Fitting a Helical Minibinder to a Cyclophilin-like Protein

A phenylalanine on a loop marks this site on a cyclophilin-like domain-containing protein from Burkholderiaceae. Around it lie acidic side chains, a tryptophan, a proline-bearing loop and the target's largely hydrophobic N-terminal helix. The binder was a three-helix protein of 86 residues. All structures and binding outcomes here were predicted by computer, not measured.

Target sequence: MSVREFTRGLLLVAMLSLTFARTSAAGGETQSISAQTSSGGAGASGQMKIKVNVAGKELQATLADNPTARDFAALLPIRVSMDDLFGREKAGSLPRAISTGGPSSDVYQVGDIGYWSPRHDIAIYYRQDGEKIPSPGIIKIGDFDSGVAALNVPGSVEVSIKRVE

Starting binder sequence: MKEELIERIREIFDELKKGAFGLGLSEEDYRELLQALRKAIRFANELEKLDMPEEAKQQLAAYIRDFYRELQREIERAERERRERQ

Backbone model:
């Protein structure tokens, strides 16, 4: 199979999706529900710190204050193999699903740690490419204090994460 | 039906993976496929404008991400093998 034939296969998936949408004709509009979160004291001292070991470096990050981040903390310590996605993030699957009670966003900042629920992935964004995050977006579970550029290496990395206590 | 669309998407990606990993493609071929998958994920993000079930959009995005990760691992393996021969 040539790369051209393979690209045609991907286009066929896209065309099937468009055909299905056109055949359905009747569009239902879904009301968005705004999630309200308390933003008081964000980034204040006393938030839980974690250590992230990658590529022989020990980095520190701060967890967000939401139910998803608390569920993530309950899994620690963990070791996760993280793959490169699109030259902008490293992503790896958690051992199980965690809460989706935190706020979701289709945008990110460099240094963010997010949860992408369809695959139970954590994602660490090390480069801004200006592209959105596909549905349903990510729930921010933390962000690096510094040093996230250490993840700008080719390919997969083994990452160990533990609480600082 | 929503379930029928999701199943067809899954089947097509399963066939694409079989083809890609069964043919012994070159590193350059894998890199071209990665670029195609970057374009496909952009297209999946545009699907929000279409009248399509949300679960199907998420599954399409998930399959594209899965395939991207698998191709990236194949490039890593090929690069290691090339360095070991030199």
């Amino acid at each position: 199979m040539s790369v051209r034939e393979f690209t045609r296969g991907l286009l066929l998936v896209a065309m099937l999706s468009l055909t299905f949408a056109r055949t359905s004709a009747a569009g239902g509009e879904t009301q968005s529900i705004s999630a309200q979160t308390s933003s008081g004291g964000a980034g204040a001292s006393g938030q839980m710190k974690i250590k992230v070991n990658v590529a022989g470096k020990e980095l520190q990050a701060t967890l967000a204050d939401n139910p998803t981040a608390r569920d993530f903390a309950a899994l620690l310590p963990i070791r996760v193999s993280m793959d490169d996605l699109f030259g902008r993030e490293k992503a790896g699957s958690l051992p199980r699903a965690i809460s989706t009670g935190g706020p979701s966003s289709d945008v990110y900042q460099v240094g963010d740690i997010g949860y992408w629920s369809p695959r139970h992935d954590i994602a660490i964004y090390y480069r801004q490419d200006g592209e959105k995050i596909p549905s349903p977006g990510i729930i921010k579970i933390g962000d690096f204090d510094s040093g996230v550029a250490a993840l700008n290496v080719p390919g997969s990395v083994e990452v160990s994460i533990k609480r600082v206590e | 039906m929503k379930e029928e669309l999701i199943e067809r998407i899954r089947e097509i990606f399963d066939e694409l993976k079989k083809g890609a990993f069964g043919l012994g493609l070159s590193e350059e071929d894998y890199r071209e496929l990665l670029q195609a998958l970057r374009k496909a994920i952009r297209f999946a993000n545009e699907l929000e404008k279409l009248d399509m079930p949300e679960e199907a959009k998420q599954q399409l995005a998930a399959y594209i991400r899965d395939f991207y990760r698998e191709l990236q691992r194949e490039i890593e393996r090929a690069e290691r093998e090339r360095r070991e021969r030199q």

Mutations were always made in the binder, and each variant was compared with the running best, initially the starting design.

The first variant combined R31K, at a helix 2 position with no stable target contact, and Q58I, where a helix 3 glutamine rested against target S135 and P136. Predicted binding was essentially unchanged, and neither mutation was kept. In a shifted pose, the isoleucine also reached target P118, without evident benefit.

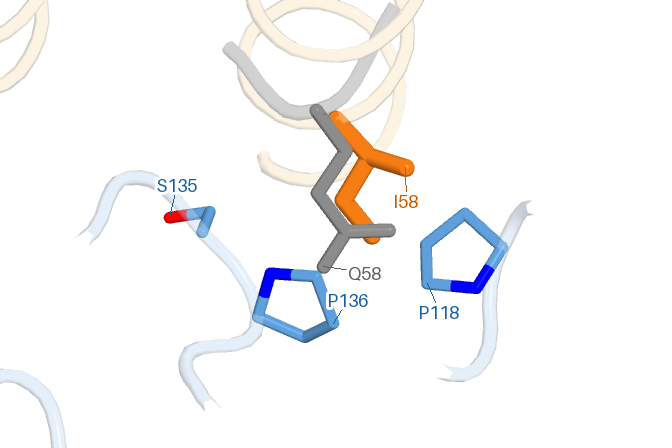
Q58I near target P118, S135 and P136, with the old binder laid onto the new pose; the old side chain is gray, the new one orange and target residues blue. Here and below, any dashes link polar atoms that lie close in one sampled model; a bond that most other predictions lack is treated as absent in the text.

K2S replaced a helix 1 lysine that had no lasting hold on the target. It was computed to be neutral and was set aside. The serine made no steady contact either.

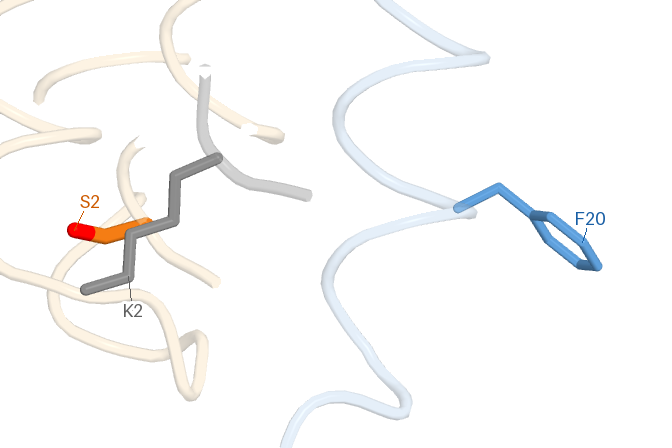
K2S, shown with target F20.

Next, K2S and Q58I were joined by R38K and A62D. Binder R38, in helix 2, lay against target F86, hydrogen-bonded to its backbone and paired with D129, close to the like-charged R127. Binder A62, in helix 3, touched target W116 and R119. The set was expected neither to help nor to hurt, so the starting design stayed. Binder K38 retained only the F86 packing, while D62 traded W116 contact for a salt bridge with R119. Gains and losses may have cancelled.

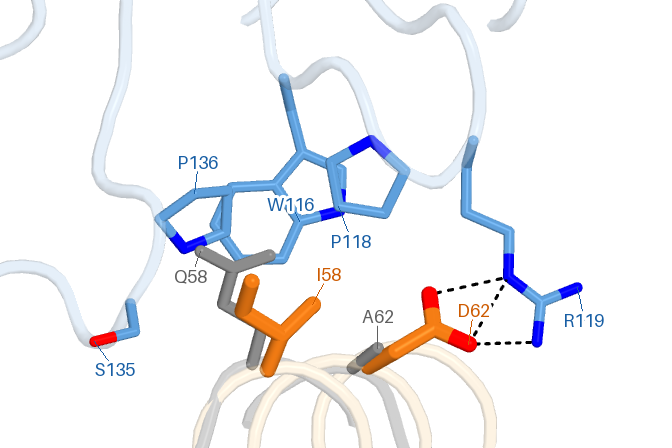
Q58I and A62D among target W116, P118, R119, S135 and P136.

L37Q altered a helix 2 leucine that sat against target L10. This mutation was computed to be unfavorable and was dropped. The glutamine left L10 and only grazed target F86, suggesting that a polar amide was a poor substitute beside the hydrophobic helix.

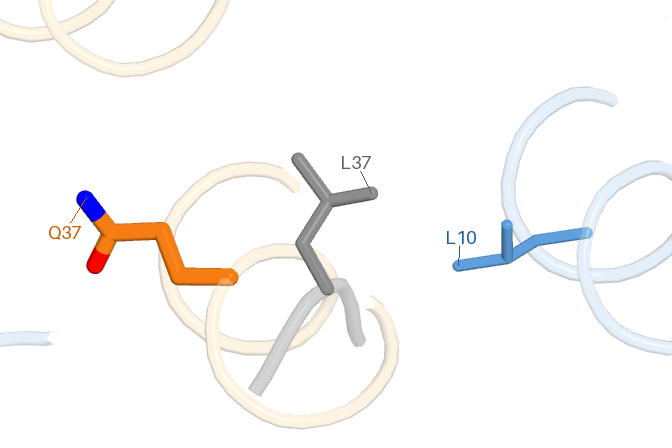
L37Q beside target L10.

K2S and R38K were then tried as a pair, replacing the noncontacting lysine and the arginine at target F86. The pair was expected to help and became the running best. Binder K38 still lay on F86 near R127, without the hydrogen bond or salt bridge, and binder Q58 gained target P118. Since K2S alone had been neutral, R38K probably mattered, although the contacts did not explain the gain.

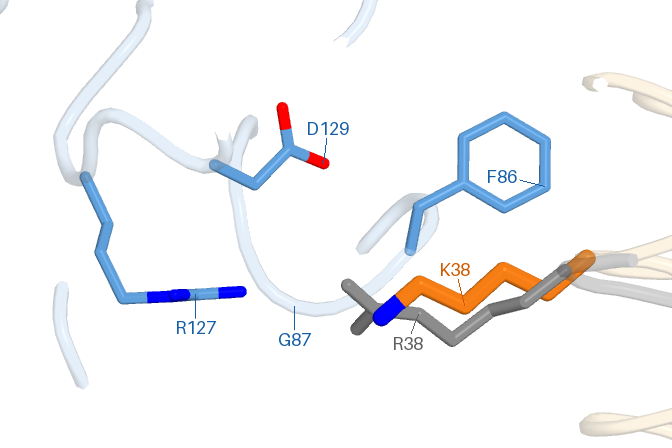
R38K with target F86, G87, R127 and D129.

Another variant carried L5E, L37T, L47Y and R65E. In the running best, L5 and L47 had no steady partners and L37 brushed target F86. Binder R65, in helix 3, lay across target L85, F86 and W116 and formed salt bridges with E89 and D121. The combination was computed to be strongly unfavorable and was discarded. No reliable pose emerged. Placing glutamate among the target's carboxylates was a plausible cause, though it was not tested alone.

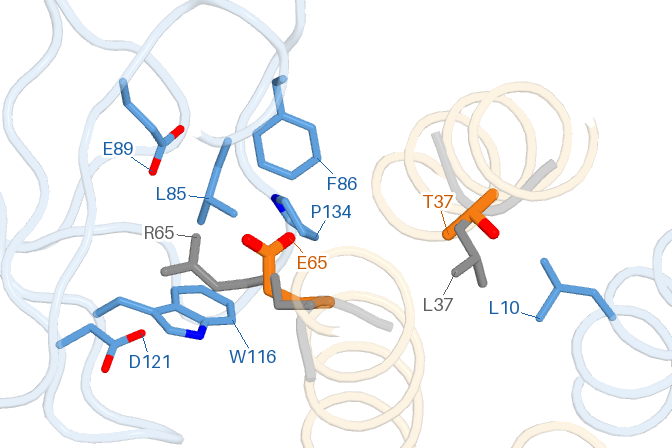
R65E and L37T with target L10, L85, F86, E89, W116 and D121.

Y63A and R69H both fell in helix 3. Binder Y63 skimmed target R119, whereas R69 contacted L85, paired with D83 and D121, and hydrogen-bonded to the A91 backbone. Together they were expected to hurt considerably, and neither was retained. The pose moved, A63 had no steady partner, and H69 kept only L85. Histidine, shorter and mostly uncharged, probably could not sustain arginine's polar network.

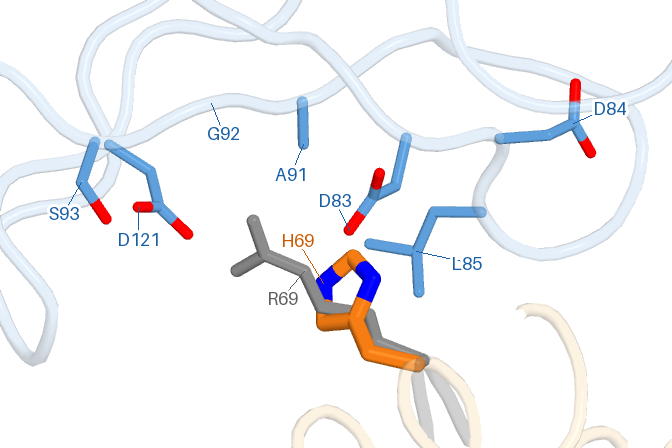
R69H near target D83, L85, A91 and D121.

Helix 2 then received A36D, K38R, I41G and R42G. Binder A36 had no stable contact, K38 touched target F86, I41 lay against F86 and P134, and R42 paired with E131. The computed effect was unfavorable, leaving the running best in place. In the shifted pose, D36 formed a salt bridge with target R8 and R38 stayed on F86, but the glycines scarcely met the target. Lost packing and glycine's tendency to weaken helices may have outweighed the new charge pair.

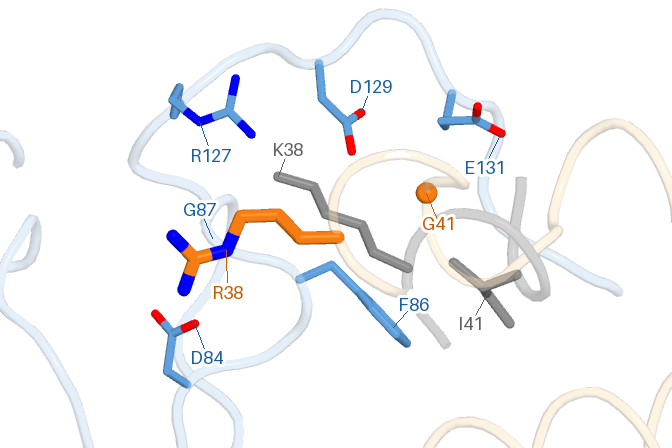
K38R and I41G near target F86, R127, D129 and E131, with the old binder laid onto the new pose.

L16Y, I41W, Q59K and Y68N spanned all three helices. Binder L16 and Q59 lightly touched target L10 and R119, respectively; I41 met F86 and P134; and Y68 covered L85 and F86 while hydrogen-bonding to the F86 backbone. This variant was expected to hurt badly and was rejected. Binder Y16 gained contacts with target F6, G9 and L10, and W41 kept its partners, but N68 lost the hydrogen bond and binder R65 left F86. A bulky tryptophan and a shortened residue 68 may have disturbed the fit around that loop.

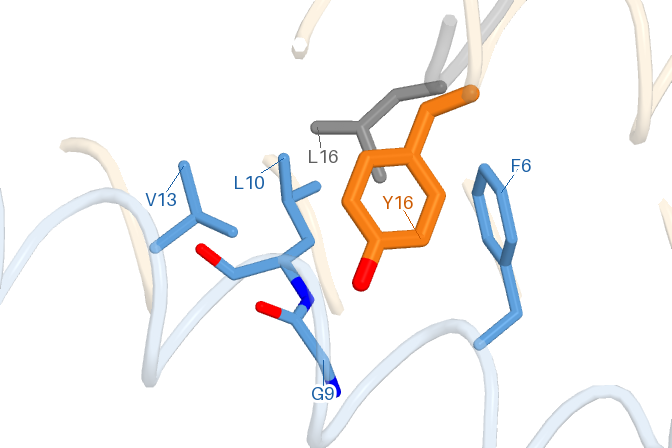
L16Y against target F6, G9, L10 and V13.

I41M, on its own, changed the isoleucine lying against target F86 and P134. It was computed to be favorable and became the running best. Methionine touched the same residues in a shifted pose. Its flexible, unbranched chain may have fitted between the rings better than isoleucine did.

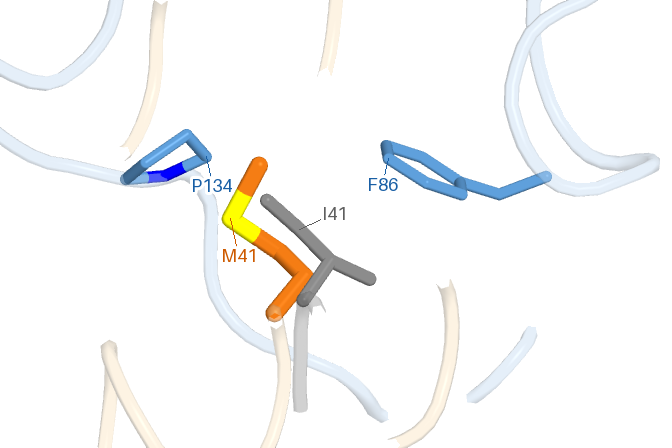
I41M with target F86 and P134.

I12L, N45I, Q59D and A61I followed. Binder I12 touched target V13, N45 met P134 and hydrogen-bonded to the K132 backbone, Q59 grazed R119, and A61 sat against W116 and P134. The result was computed to be highly unfavorable, and the set was dropped. Binder L12 kept V13, I45 lost the hydrogen bond, and I61 added target S135. Nearby, binder Q58, A62 and R65 all lost contacts, so the larger residue 61 may have wedged helix 3 away.

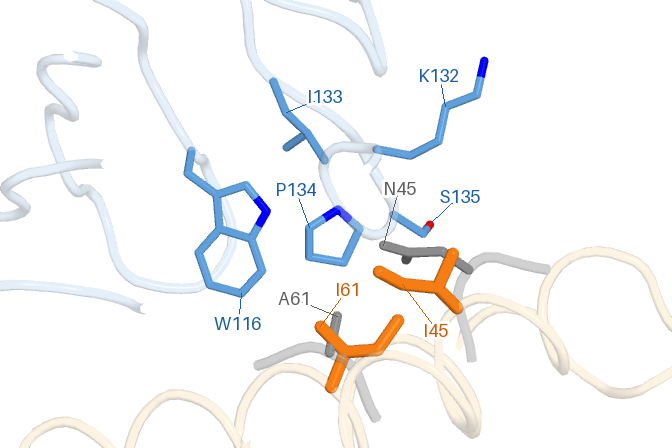
A61I and N45I with target W116, K132, P134 and S135.

The next variant contained F43L, E54L, K57E and I64T. Binder E54 hydrogen-bonded to target S135, while the others made glancing contacts: F43 with M15 and L18, K57 with S135, and I64 with F86. These changes were expected to hurt substantially and were not kept. Binder E57 settled against S135, but L54 could not supply the hydrogen bond, and L43 and T64 had no steady partners. Shrinking these hydrophobic residues may also have loosened the binder's own packing.

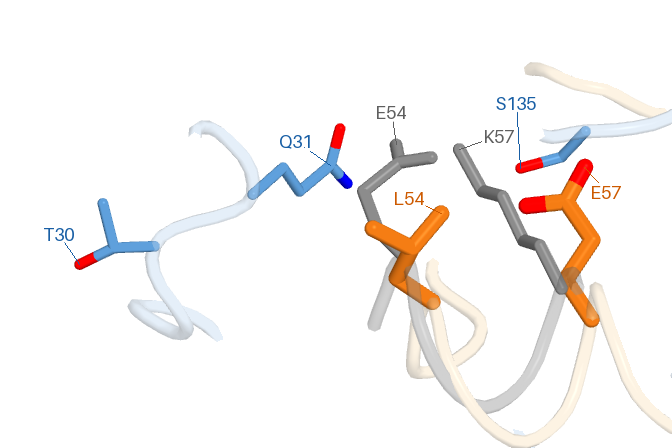
E54L and K57E near target T30, Q31 and S135.

I12H, I64M, D66W and R69Y replaced the residues that touched target V13, brushed F86, paired with R119 and bridged D83 and D121, respectively. Their computed effect was severely unfavorable, and they were discarded. No dependable pose was found. Aromatic side chains at 66 and 69 could not form the former salt bridges, a likely contributor.

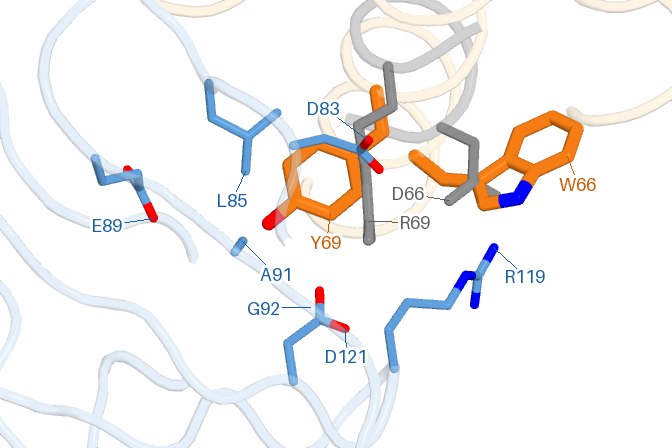
R69Y and D66W near target D83, R119 and D121, with the variant laid onto the earlier design's pose.

L5I, A36D, R42K and N45V were tried together. Binder L5 lacked a steady partner, A36 grazed target T7, R42 paired with E131, and N45 met P134 and the K132 backbone. The combination was expected to help and became the running best. With the pose shifted, I5 brushed target L18, D36 formed salt bridges with R4 and R8, K42 preserved the E131 pairing, and V45 rested on K132 and P134. Binder F13 and L16 also gained target L11. A better fit along the target's helix may have contributed, but no mutation was isolated.

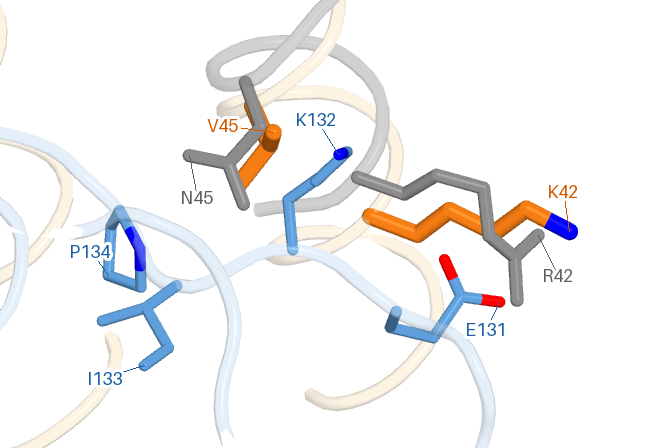
N45V and R42K with target E131, K132, I133 and P134.

G22S, at a helix 1 position without stable contact, was paired with Q58I, where glutamine now touched target P118, S135 and P136. Predicted binding stayed about level, so neither was adopted. Serine found no partner and isoleucine kept the same ones, again suggesting tolerance at position 58.

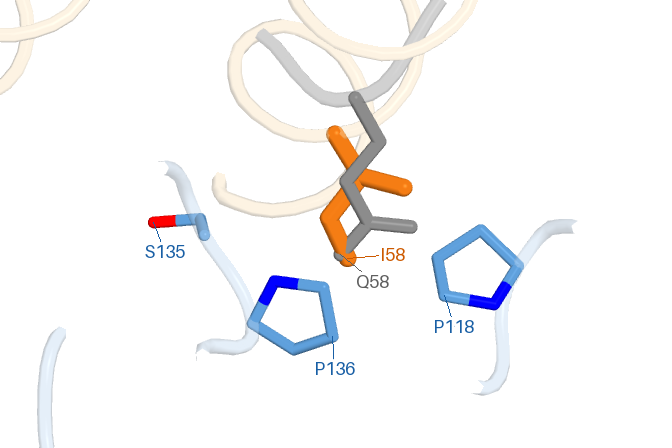
Q58I beside target P118, S135 and P136.

K42G, V45A, L47I and A62L changed the binder's contacts with target E131, with K132 and P134, with M15, and with W116 and R119, respectively. This set was expected to hurt greatly and was rejected. Binder L62 added target P118, but G42 lost the salt bridge, and A45 and I47 no longer held the target. Weakened helix 2 contacts probably outweighed the addition.

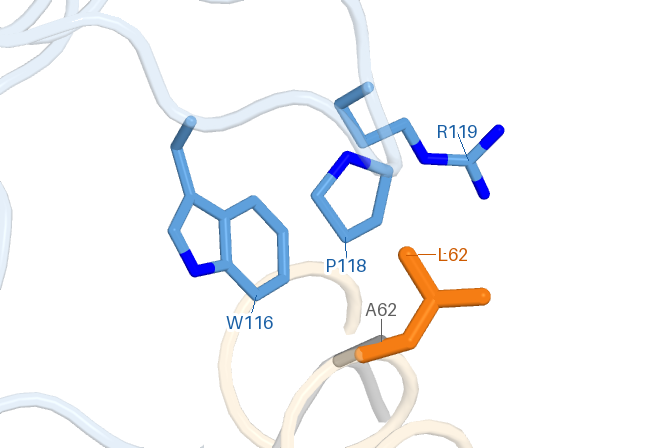
A62L near target W116, P118 and R119.

The best design overall carried K2S, L5I, A36D, R38K, I41M, R42K and N45V. Its predicted binding was far better than that of the starting design, with a confidently modelled interface.

Final binder sequence: MSEEIIERIREIFDELKKGAFGLGLSEEDYRELLQDLKKAMKFAVELEKLDMPEEAKQQLAAYIRDFYRELQREIERAERERRERQ

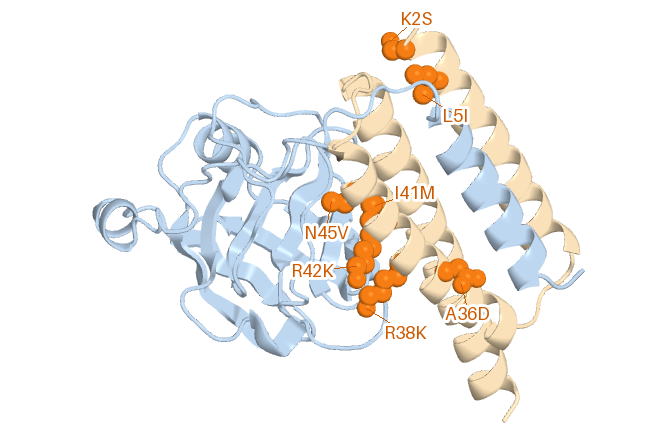
The final complex, with the target pale blue, the binder pale orange and side chains that differ from the start as orange spheres.

The predictions favored a binder that surrounded target F86, with methionine at 41, lysine at 38 and tyrosine at 68. Arginines at 65 and 69 suited the acidic patch of target D83, E89 and D121. Elsewhere, the best model matched charges: binder D36 with target R4 and R8, K42 with E131, and D66 with R119. It placed hydrophobic residues at 12, 13, 16, 37, 43 and 47 along the target's helix, valine at 45 against P134, and a hydrogen-bonding glutamate at 54 beside S135.

The predictions argued against glutamine at 37 and, less certainly because the mutations came in groups, against replacing either arginine, putting glycine at 41 or 42, or enlarging the alanines at 61 and 62 with bulky hydrophobic groups. New contacts alone were a poor guide, since several variants gained them while losing the packing and charge pairs already in place.